# Antibody variants against a bacterial 2Fe-2S ferredoxin

The binder, an antibody Fv, covers a loop-rich face of a 2Fe-2S ferredoxin from Pseudomonadota. This surface combines a tryptophan-bearing loop, a patch of tyrosine, proline and valine, an acidic helical stretch and an acidic C-terminal tail.

Target sequence: MPKIYVTDWSGDTHEIEGRPGATLMETIRKAGIDDLAAICGGCCSCATCHVYVDEAWLGKLPDREDDEYELLSDSVHYQEQSRLSCQIPLSDALDGLKVTVAPEE

Starting design: VH: QVQLVQSGAEVKKPGASVKVSCKGSGYTKKAFVIHWVRQAPGQRLEWIGEIFFLLGWTKYNQKFKGRVTLTVDISASTAYMELSSLRSEDTAVYYCARMTFKKGKLEDIWGQGTLVTVSS VL: DVVMTQSPLSLPVTPGEPASISCRSSQSLLRRNGKQRLNWYLQKPGQSPQLLIYGASNRASGVPDRFSGSGSGTDFTLKISRVEAEDVGVYYCMQYYQTPETFGQGTKVEIK

Computed backbone of the complex, before any changes:
Amino acid sequence: MPKIYVTDWSGDTHEIEGRPGATLMETIRKAGIDDLAAICGGCCSCATCHVYVDEAWLGKLPDREDDEYELLSDSVHYQEQSRLSCQIPLSDALDGLKVTVAPEE
Amino acid sequence: QVQLVQSGAEVKKPGASVKVSCKGSGYTKKAFVIHWVRQAPGQRLEWIGEIFFLLGWTKYNQKFKGRVTLTVDISASTAYMELSSLRSEDTAVYYCARMTFKKGKLEDIWGQGTLVTVSS
Amino acid sequence: DVVMTQSPLSLPVTPGEPASISCRSSQSLLRRNGKQRLNWYLQKPGQSPQLLIYGASNRASGVPDRFSGSGSGTDFTLKISRVEAEDVGVYYCMQYYQTPETFGQGTKVEIK
């Protein structure tokens, strides 16, 4: 069960526990972190599940696919650390993952 | 409710530095961008740069490359803009601003402005 | 840098009349997702700027219905359907399509 550290808009960091095979977006939402709106429910048609991945963890994630990159690159809050959390499946290899919820779109 | 209050006017000599503060109140969220913008007398608005308050990530107008530094003090709810190697052309009102959403619509919040006068 | 060009630069108006301000960018501000990275601001005398329109056509919170924005790509228009005395000031368009963000020259609206 990977432990995930999520920093919300208040700057508070939550330790949450994921299940292998669940997405990061689902795990954050289930933990009641409502700053992550996830309006499209993870269908990769909006950027409301936008998070920043801590720099130490970027290389351990799957590469962004074209649809994810296109949504992210059009955000005014886009950074190189930007990912859509609905596109990050959790595994035990991600135990200790650190992310911050990106600002409201 | 949210307000941005800037430090007072400053008079500086050429070659000096100035550090303008921008203190937020209404302080519940920290995941936002502070923009810095200036306006010389009778001139258009000019974007200086921005800082993501929570993580300190910056973007700068390259016009100011090497002379401007944006920082934050999260515990003090304060953003800072430091401009070095001042010239007379840097005489301007300096603003901080942020965006937020209110009932699904964008709203901006601006500081009151800080006059920086550079004279010999 | 993206150059923003406004016209007119001075716009004397009679209260109750419509007003129209044009803004042209040196390149398209339209993103692939259909969003246009163009804002309009009003700076009233002695005040900080305030957002009127974002994304070319969306009114900001608290902005009266008499303000509207339109346009696409490189040509944008702000309209005031019936100018009121409180609408005097300098209007700026601003692009945030790419860094650095840049403003137009401003259009000074004043009562004749």

All structures and binding outcomes here come from computation, not measurement. Numbering is sequential along each chain.

At the start, heavy CDR-H1 lies against target W9 and S10, CDR-H2 covers the area around target Y52, and CDR-H3 meets target E104 and E105. The light chain faces target E70, D74 and V76.

## Round 1: heavy L54->Q and light R31->H

Checked in silico, heavy L54->Q with light R31->H looks like a downgrade from the start. Heavy L54 rests against target G11, and light R31 forms a salt bridge with target D74. The variant has no reliable pose, and either the added polarity or the lost charge could be responsible.

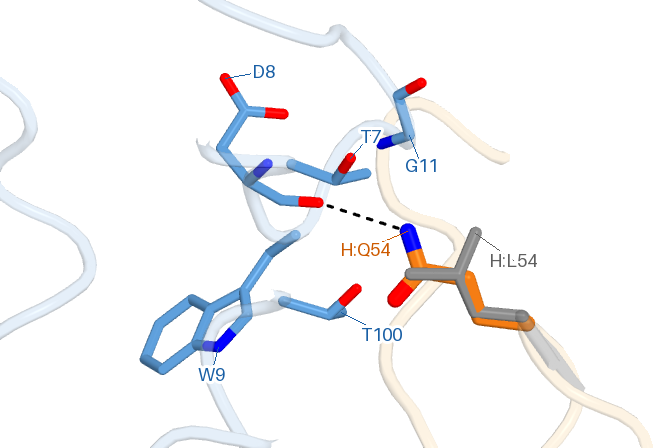
Heavy L54->Q near target W9, G11 and T100, with the old side chain gray, the new one orange and target residues blue. Dashes in these pictures mark polar contacts in a single prediction; the text goes by what most predictions agree on, which may be fewer bonds.

## Round 2: heavy K30->S

With heavy K30->S present, the binder's hold is predicted to loosen. Heavy K30 shares a backbone-to-backbone hydrogen bond with target W9. Serine could make that bond too, yet the variant cannot be placed with confidence, so the known contact does not explain the loss.

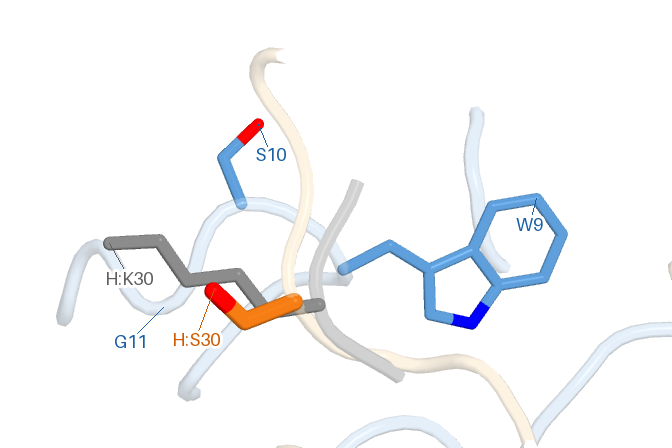
Heavy K30->S beside target W9, S10 and G11.

## Round 3: heavy F52->V and light R37->W

With heavy F52->V and light R37->W, the modelled interaction loses strength against the running best. Heavy F52 contacts target Y52 and P103, while light R37 hydrogen-bonds to the backbone of target D74 and touches V76. No dependable pose emerges. Valine may fall short, or tryptophan may fail to replace arginine's hydrogen bond.

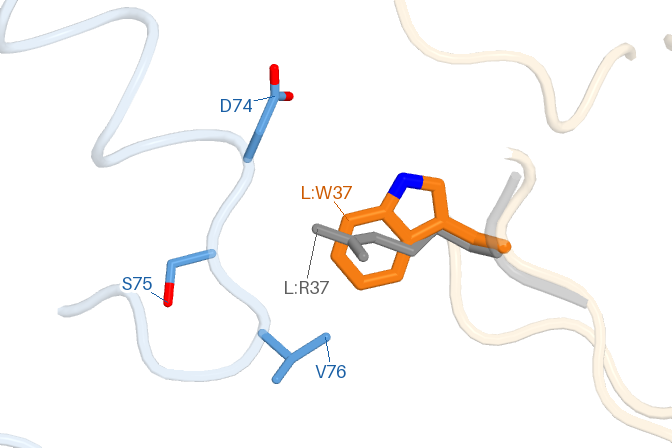
Light R37->W, laid onto the earlier design's pose, near target D74, S75 and V76.

## Round 4: light R31->H

Light R31->H alone reduces predicted target engagement relative to the running best. The new pose is uncertain, but histidine is shorter than arginine and mostly neutral, so it probably gives up the salt bridge with target D74. This change could suffice to explain round 1.

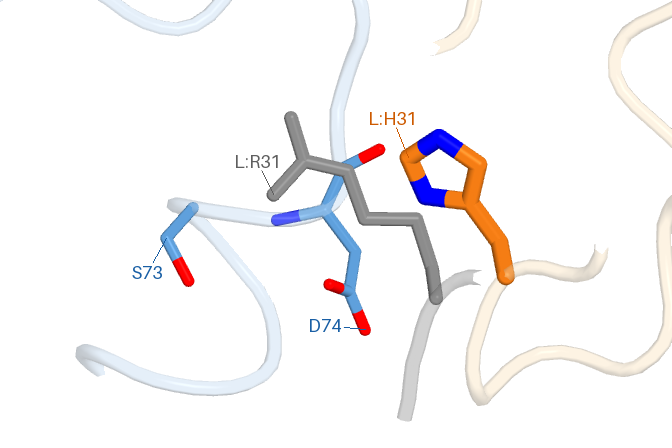
Light R31->H beside target S73 and D74.

## Round 5: heavy A31->I

The prediction is that heavy A31->I weakens binding. The alanine nestles against target W9, and their backbones share a hydrogen bond. The variant finds no clear placement, perhaps because a branched side chain holds the two backbones apart.

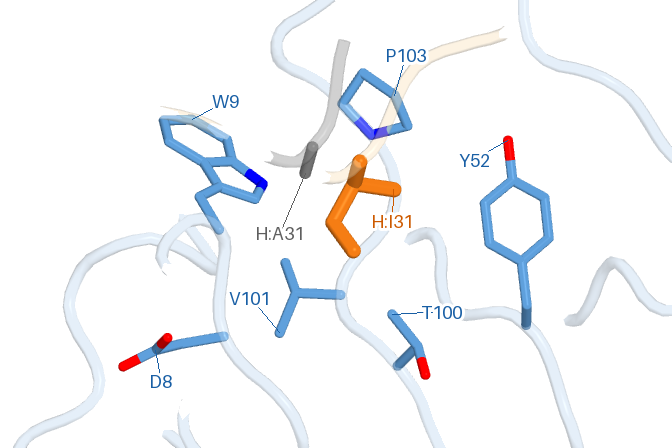
Heavy A31->I among target W9, Y52 and P103.

## Round 6: heavy K30->N

On evaluation, the heavy K30->N variant is predicted to bind more weakly than the running best. Its pose is unresolved, as is the fate of the backbone bond to target W9. Together with round 2, this suggests that short polar side chains suit the position poorly.

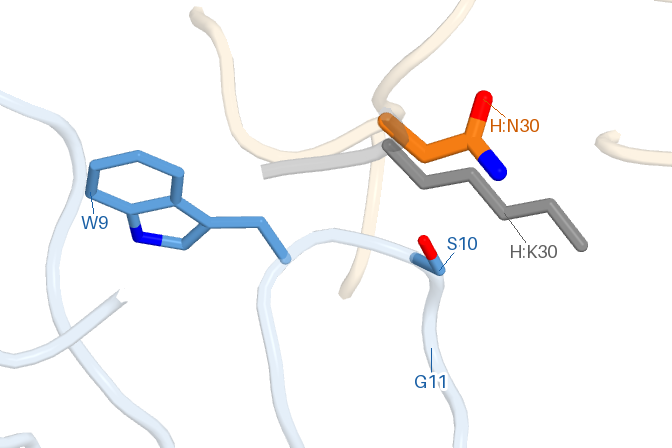
Heavy K30->N beside target W9, S10 and G11.

## Round 7: heavy L54->Q and heavy K59->F

In silico, heavy L54->Q with heavy K59->F looks like a step down. The leucine contacts target G11, whereas the lysine only grazes target Y78 and Q79. The variant gives no trustworthy structure. Glutamine at heavy 54 again comes paired, so its own cost stays unknown.

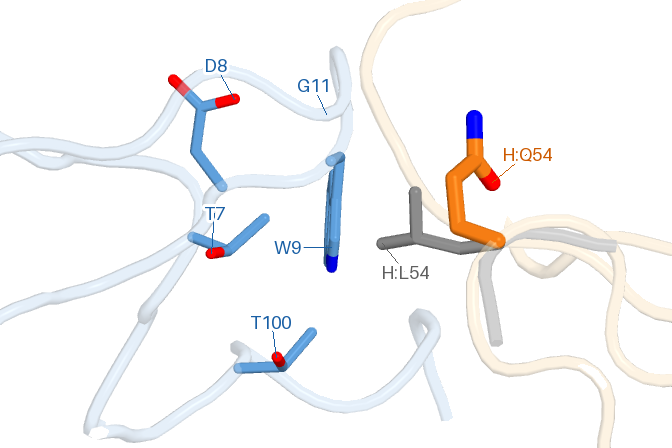
Heavy L54->Q, laid onto the earlier design's pose, near target W9, G11 and T100.

## Round 8: heavy A31->V and heavy F52->W

Given heavy A31->V and heavy F52->W, the binder's grip is expected to slacken. Both enlarge residues already in contact, the alanine with target W9 and the phenylalanine with target Y52 and P103. Crowding is plausible, though there is no firm pose to show it.

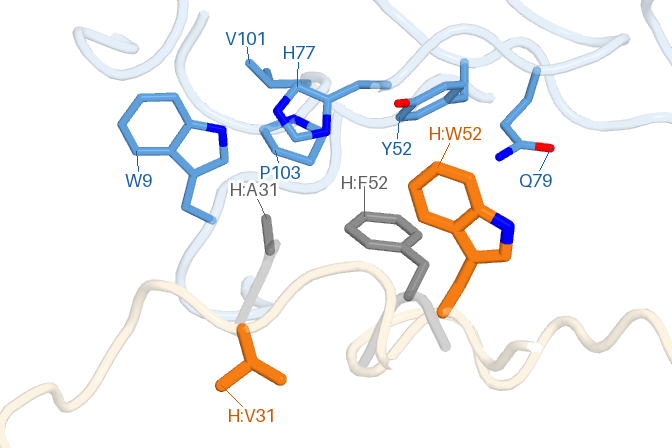
Heavy A31->V and F52->W near target W9, Y52 and P103.

## Round 9: heavy K29->F and heavy K30->L

With heavy K29->F and heavy K30->L, the computed interaction gains greatly in strength over the running best. Heavy F29 lies against target W9, as the lysine does before it. Heavy L30 keeps the backbone bond to target W9 and adds contact with S10. An aromatic ring probably suits the indole better, and leucine is easier to bury than lysine, but their shares cannot be separated. Both changes carry forward.

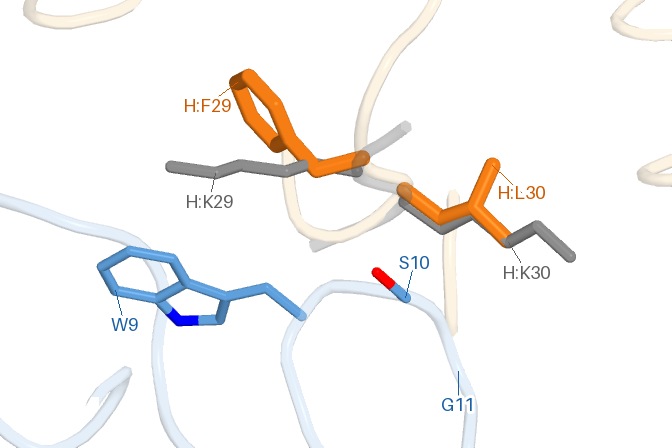
Heavy K29->F and K30->L beside target W9, S10 and G11.

## Round 10: heavy A31->L and heavy W57->M

Heavy A31->L with heavy W57->M sharply reduces predicted engagement. The alanine sits against target W9, and the tryptophan spans target Y52, Q79 and Q81. No convincing pose remains. Leucine may crowd the first site, while methionine may cover too little of the second.

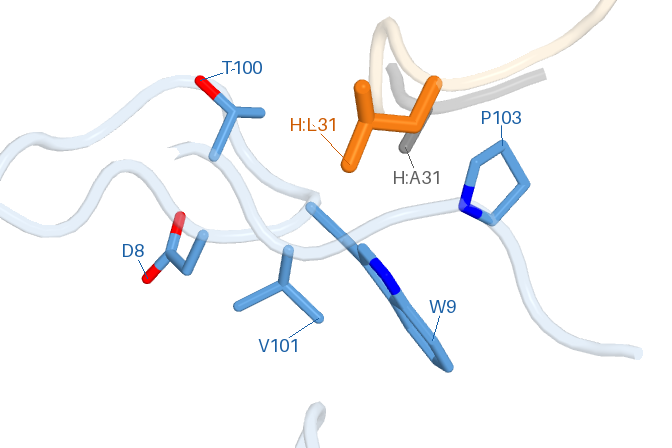
Heavy A31->L near target D8, W9 and P103.

## Round 11: heavy K103->G

The computed expectation is that heavy K103->G weakens binding greatly. The lysine has no consistent target contact in the running best, and the variant has no settled pose, so contacts do not explain this. Glycine may loosen CDR-H3, or the lost charge may matter near an acidic target.

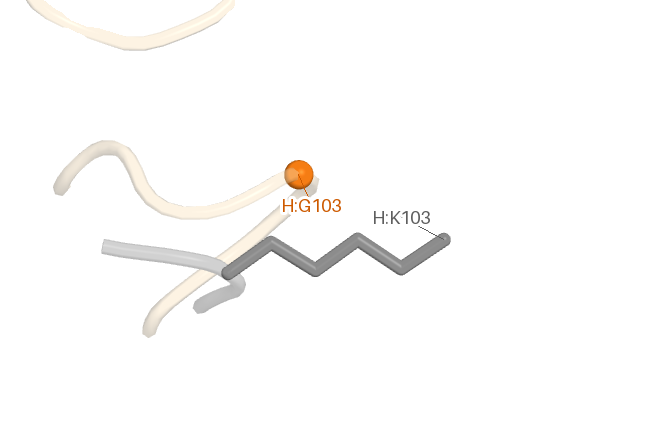
Heavy K103->G, laid onto the earlier design's pose, with no target residue close enough to draw.

## Round 12: heavy F52->R and light Y96->E

The variant with heavy F52->R and light Y96->E is predicted to bind far more weakly than the running best. Charges replace rings that contact target Y52 and P103 (heavy F52) and target V76 (light Y96). The pose is uncertain, but burying charge on these largely nonpolar spots is probably costly.

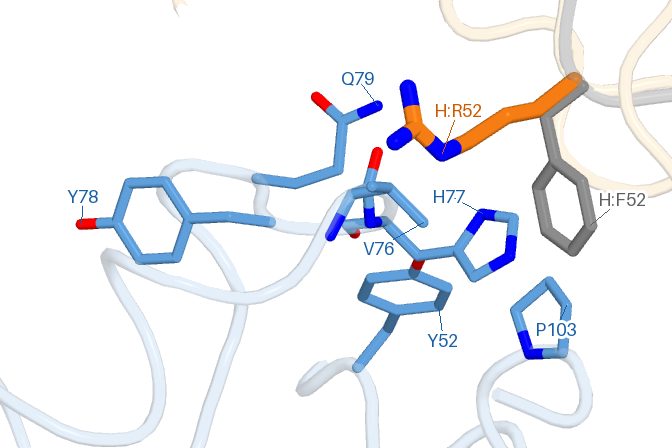
Heavy F52->R, laid onto the earlier design's pose, near target Y52, V76 and P103.

## Round 13: heavy L30->K and heavy F101->W

Checked in silico, heavy L30->K with heavy F101->W looks like a major downgrade. The first change removes the leucine that touches target S10, and the second enlarges the ring against target E104 and E105. The variant cannot be reliably placed, and this round alone does not apportion the loss.

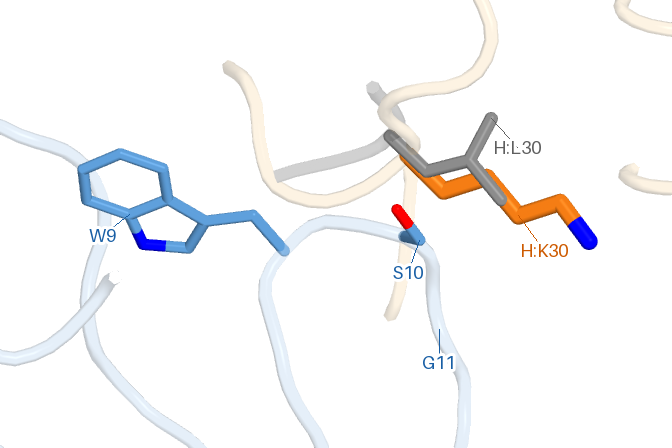
Heavy L30->K beside target W9, S10 and G11.

## Round 14: heavy F52->L and heavy K102->R

With heavy F52->L and heavy K102->R present, the binder's hold is predicted to tighten. Leucine retains the contacts with target Y52 and P103, and arginine brushes target E104 where lysine has no steady partner. Elsewhere, heavy A31 reaches target P103, heavy L55 reaches target Y52, and light R32 gains a salt bridge with target D74. The smaller leucine may let the binder settle closer, although neither change is isolated. Both carry forward.

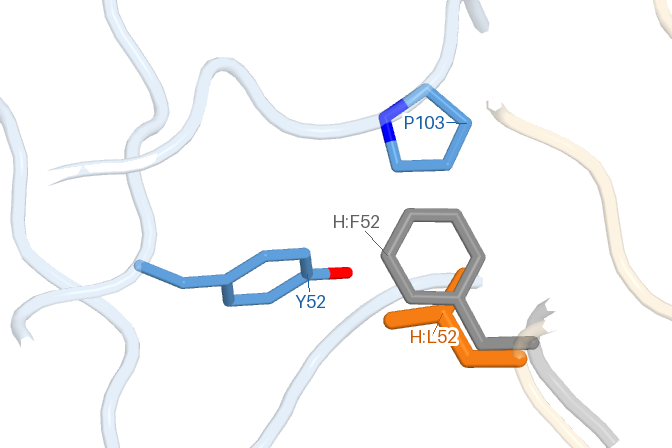
Heavy F52->L beside target Y52 and P103.

## Round 15: heavy W57->R and light R31->K

With heavy W57->R and light R31->K, the modelled interaction loses strength against the running best. Heavy R57 gains a salt bridge with target E55 and a hydrogen bond to Q81, but gives up packing against target Y52 and Q79. Light K31 still touches target D74, yet both it and light R32 lack the former salt bridges there. The new polar contacts apparently do not repay these losses.

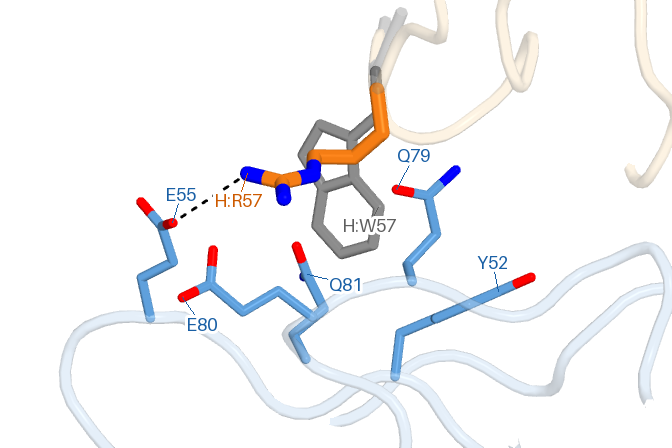
Heavy W57->R among target Y52, E55, Q79 and Q81.

## Round 16: heavy A31->F and heavy L52->K

Heavy A31->F with heavy L52->K leaves predicted engagement far below the running best. Both original residues touch target P103, with the alanine also against target W9 and the leucine against target Y52. No reliable pose results. Excess bulk and a buried charge are both plausible causes.

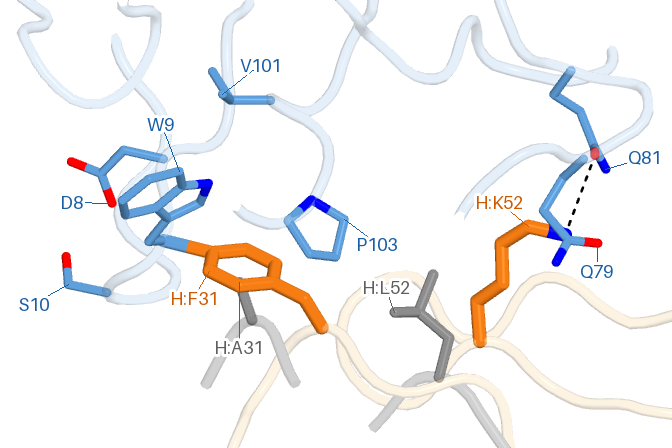
Heavy A31->F and L52->K near target W9, Q79 and P103.

## Round 17: heavy F101->W

The prediction is that heavy F101->W strengthens binding. The ring keeps its contact with target E105 and trades E104 for V76, while light R31 gains a hydrogen bond to the backbone of target S73. The larger indole probably benefits from reaching nonpolar surface, and the change carries forward. This points to heavy L30->K as the liability in round 13, though the backgrounds differ.

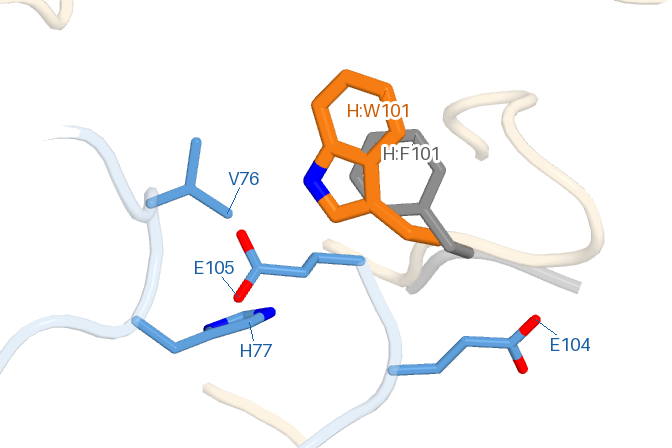
Heavy F101->W near target V76, E104 and E105.

## Round 18: heavy W57->F and heavy K103->D

On evaluation, the variant with heavy W57->F and heavy K103->D is predicted to bind far more weakly than the running best. Phenylalanine keeps the contacts with target Y52, Q79 and Q81. Heavy K103 by now makes a backbone hydrogen bond to target E104, which aspartate loses. Heavy W101 also slips from target V76 to E104, and light R31 loses its bond to target S73. Repulsion from the acidic tail may displace CDR-H3, though the smaller ring could also contribute.

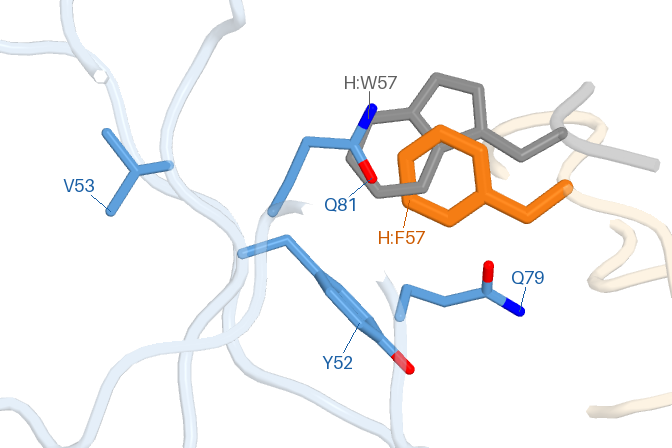
Heavy W57->F beside target Y52, Q79 and Q81.

## The overall best

The round 17 design ranks highest, with predicted binding far better than the start. It carries heavy K29->F, K30->L, F52->L, F101->W and K102->R.

Final design: VH: QVQLVQSGAEVKKPGASVKVSCKGSGYTFLAFVIHWVRQAPGQRLEWIGEILFLLGWTKYNQKFKGRVTLTVDISASTAYMELSSLRSEDTAVYYCARMTWRKGKLEDIWGQGTLVTVSS VL: DVVMTQSPLSLPVTPGEPASISCRSSQSLLRRNGKQRLNWYLQKPGQSPQLLIYGASNRASGVPDRFSGSGSGTDFTLKISRVEAEDVGVYYCMQYYQTPETFGQGTKVEIK

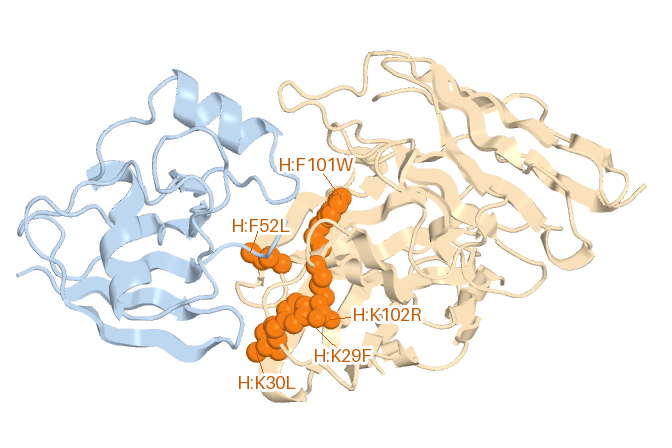
The whole final complex, with the target pale blue, the binder pale orange and side chains that differ from the start as orange spheres.

## What this target wants from a binder

At target W9 and S10, the predictions favor backbone pairing supported by the hydrophobic pair heavy F29 and L30, with a small alanine at heavy 31. Around target Y52 and P103, they favor moderate nonpolar bulk at heavy 52, alongside heavy L55 and the broad ring of W57. Target V76 is covered by aromatics, heavy W101 and light Y96.

The acidic edges favor positive charge: light R31, R32 and R37 around target D74, and heavy R102 and K103 toward the tail.

The predictions argue directly against short polar residues at heavy 30, isoleucine at heavy 31, glycine at heavy 103 and histidine at light 31. Paired changes also suggest, less certainly, avoiding other large residues at heavy 31, charge at heavy 52 or light 96, replacement of heavy W57, and an acid at heavy 103.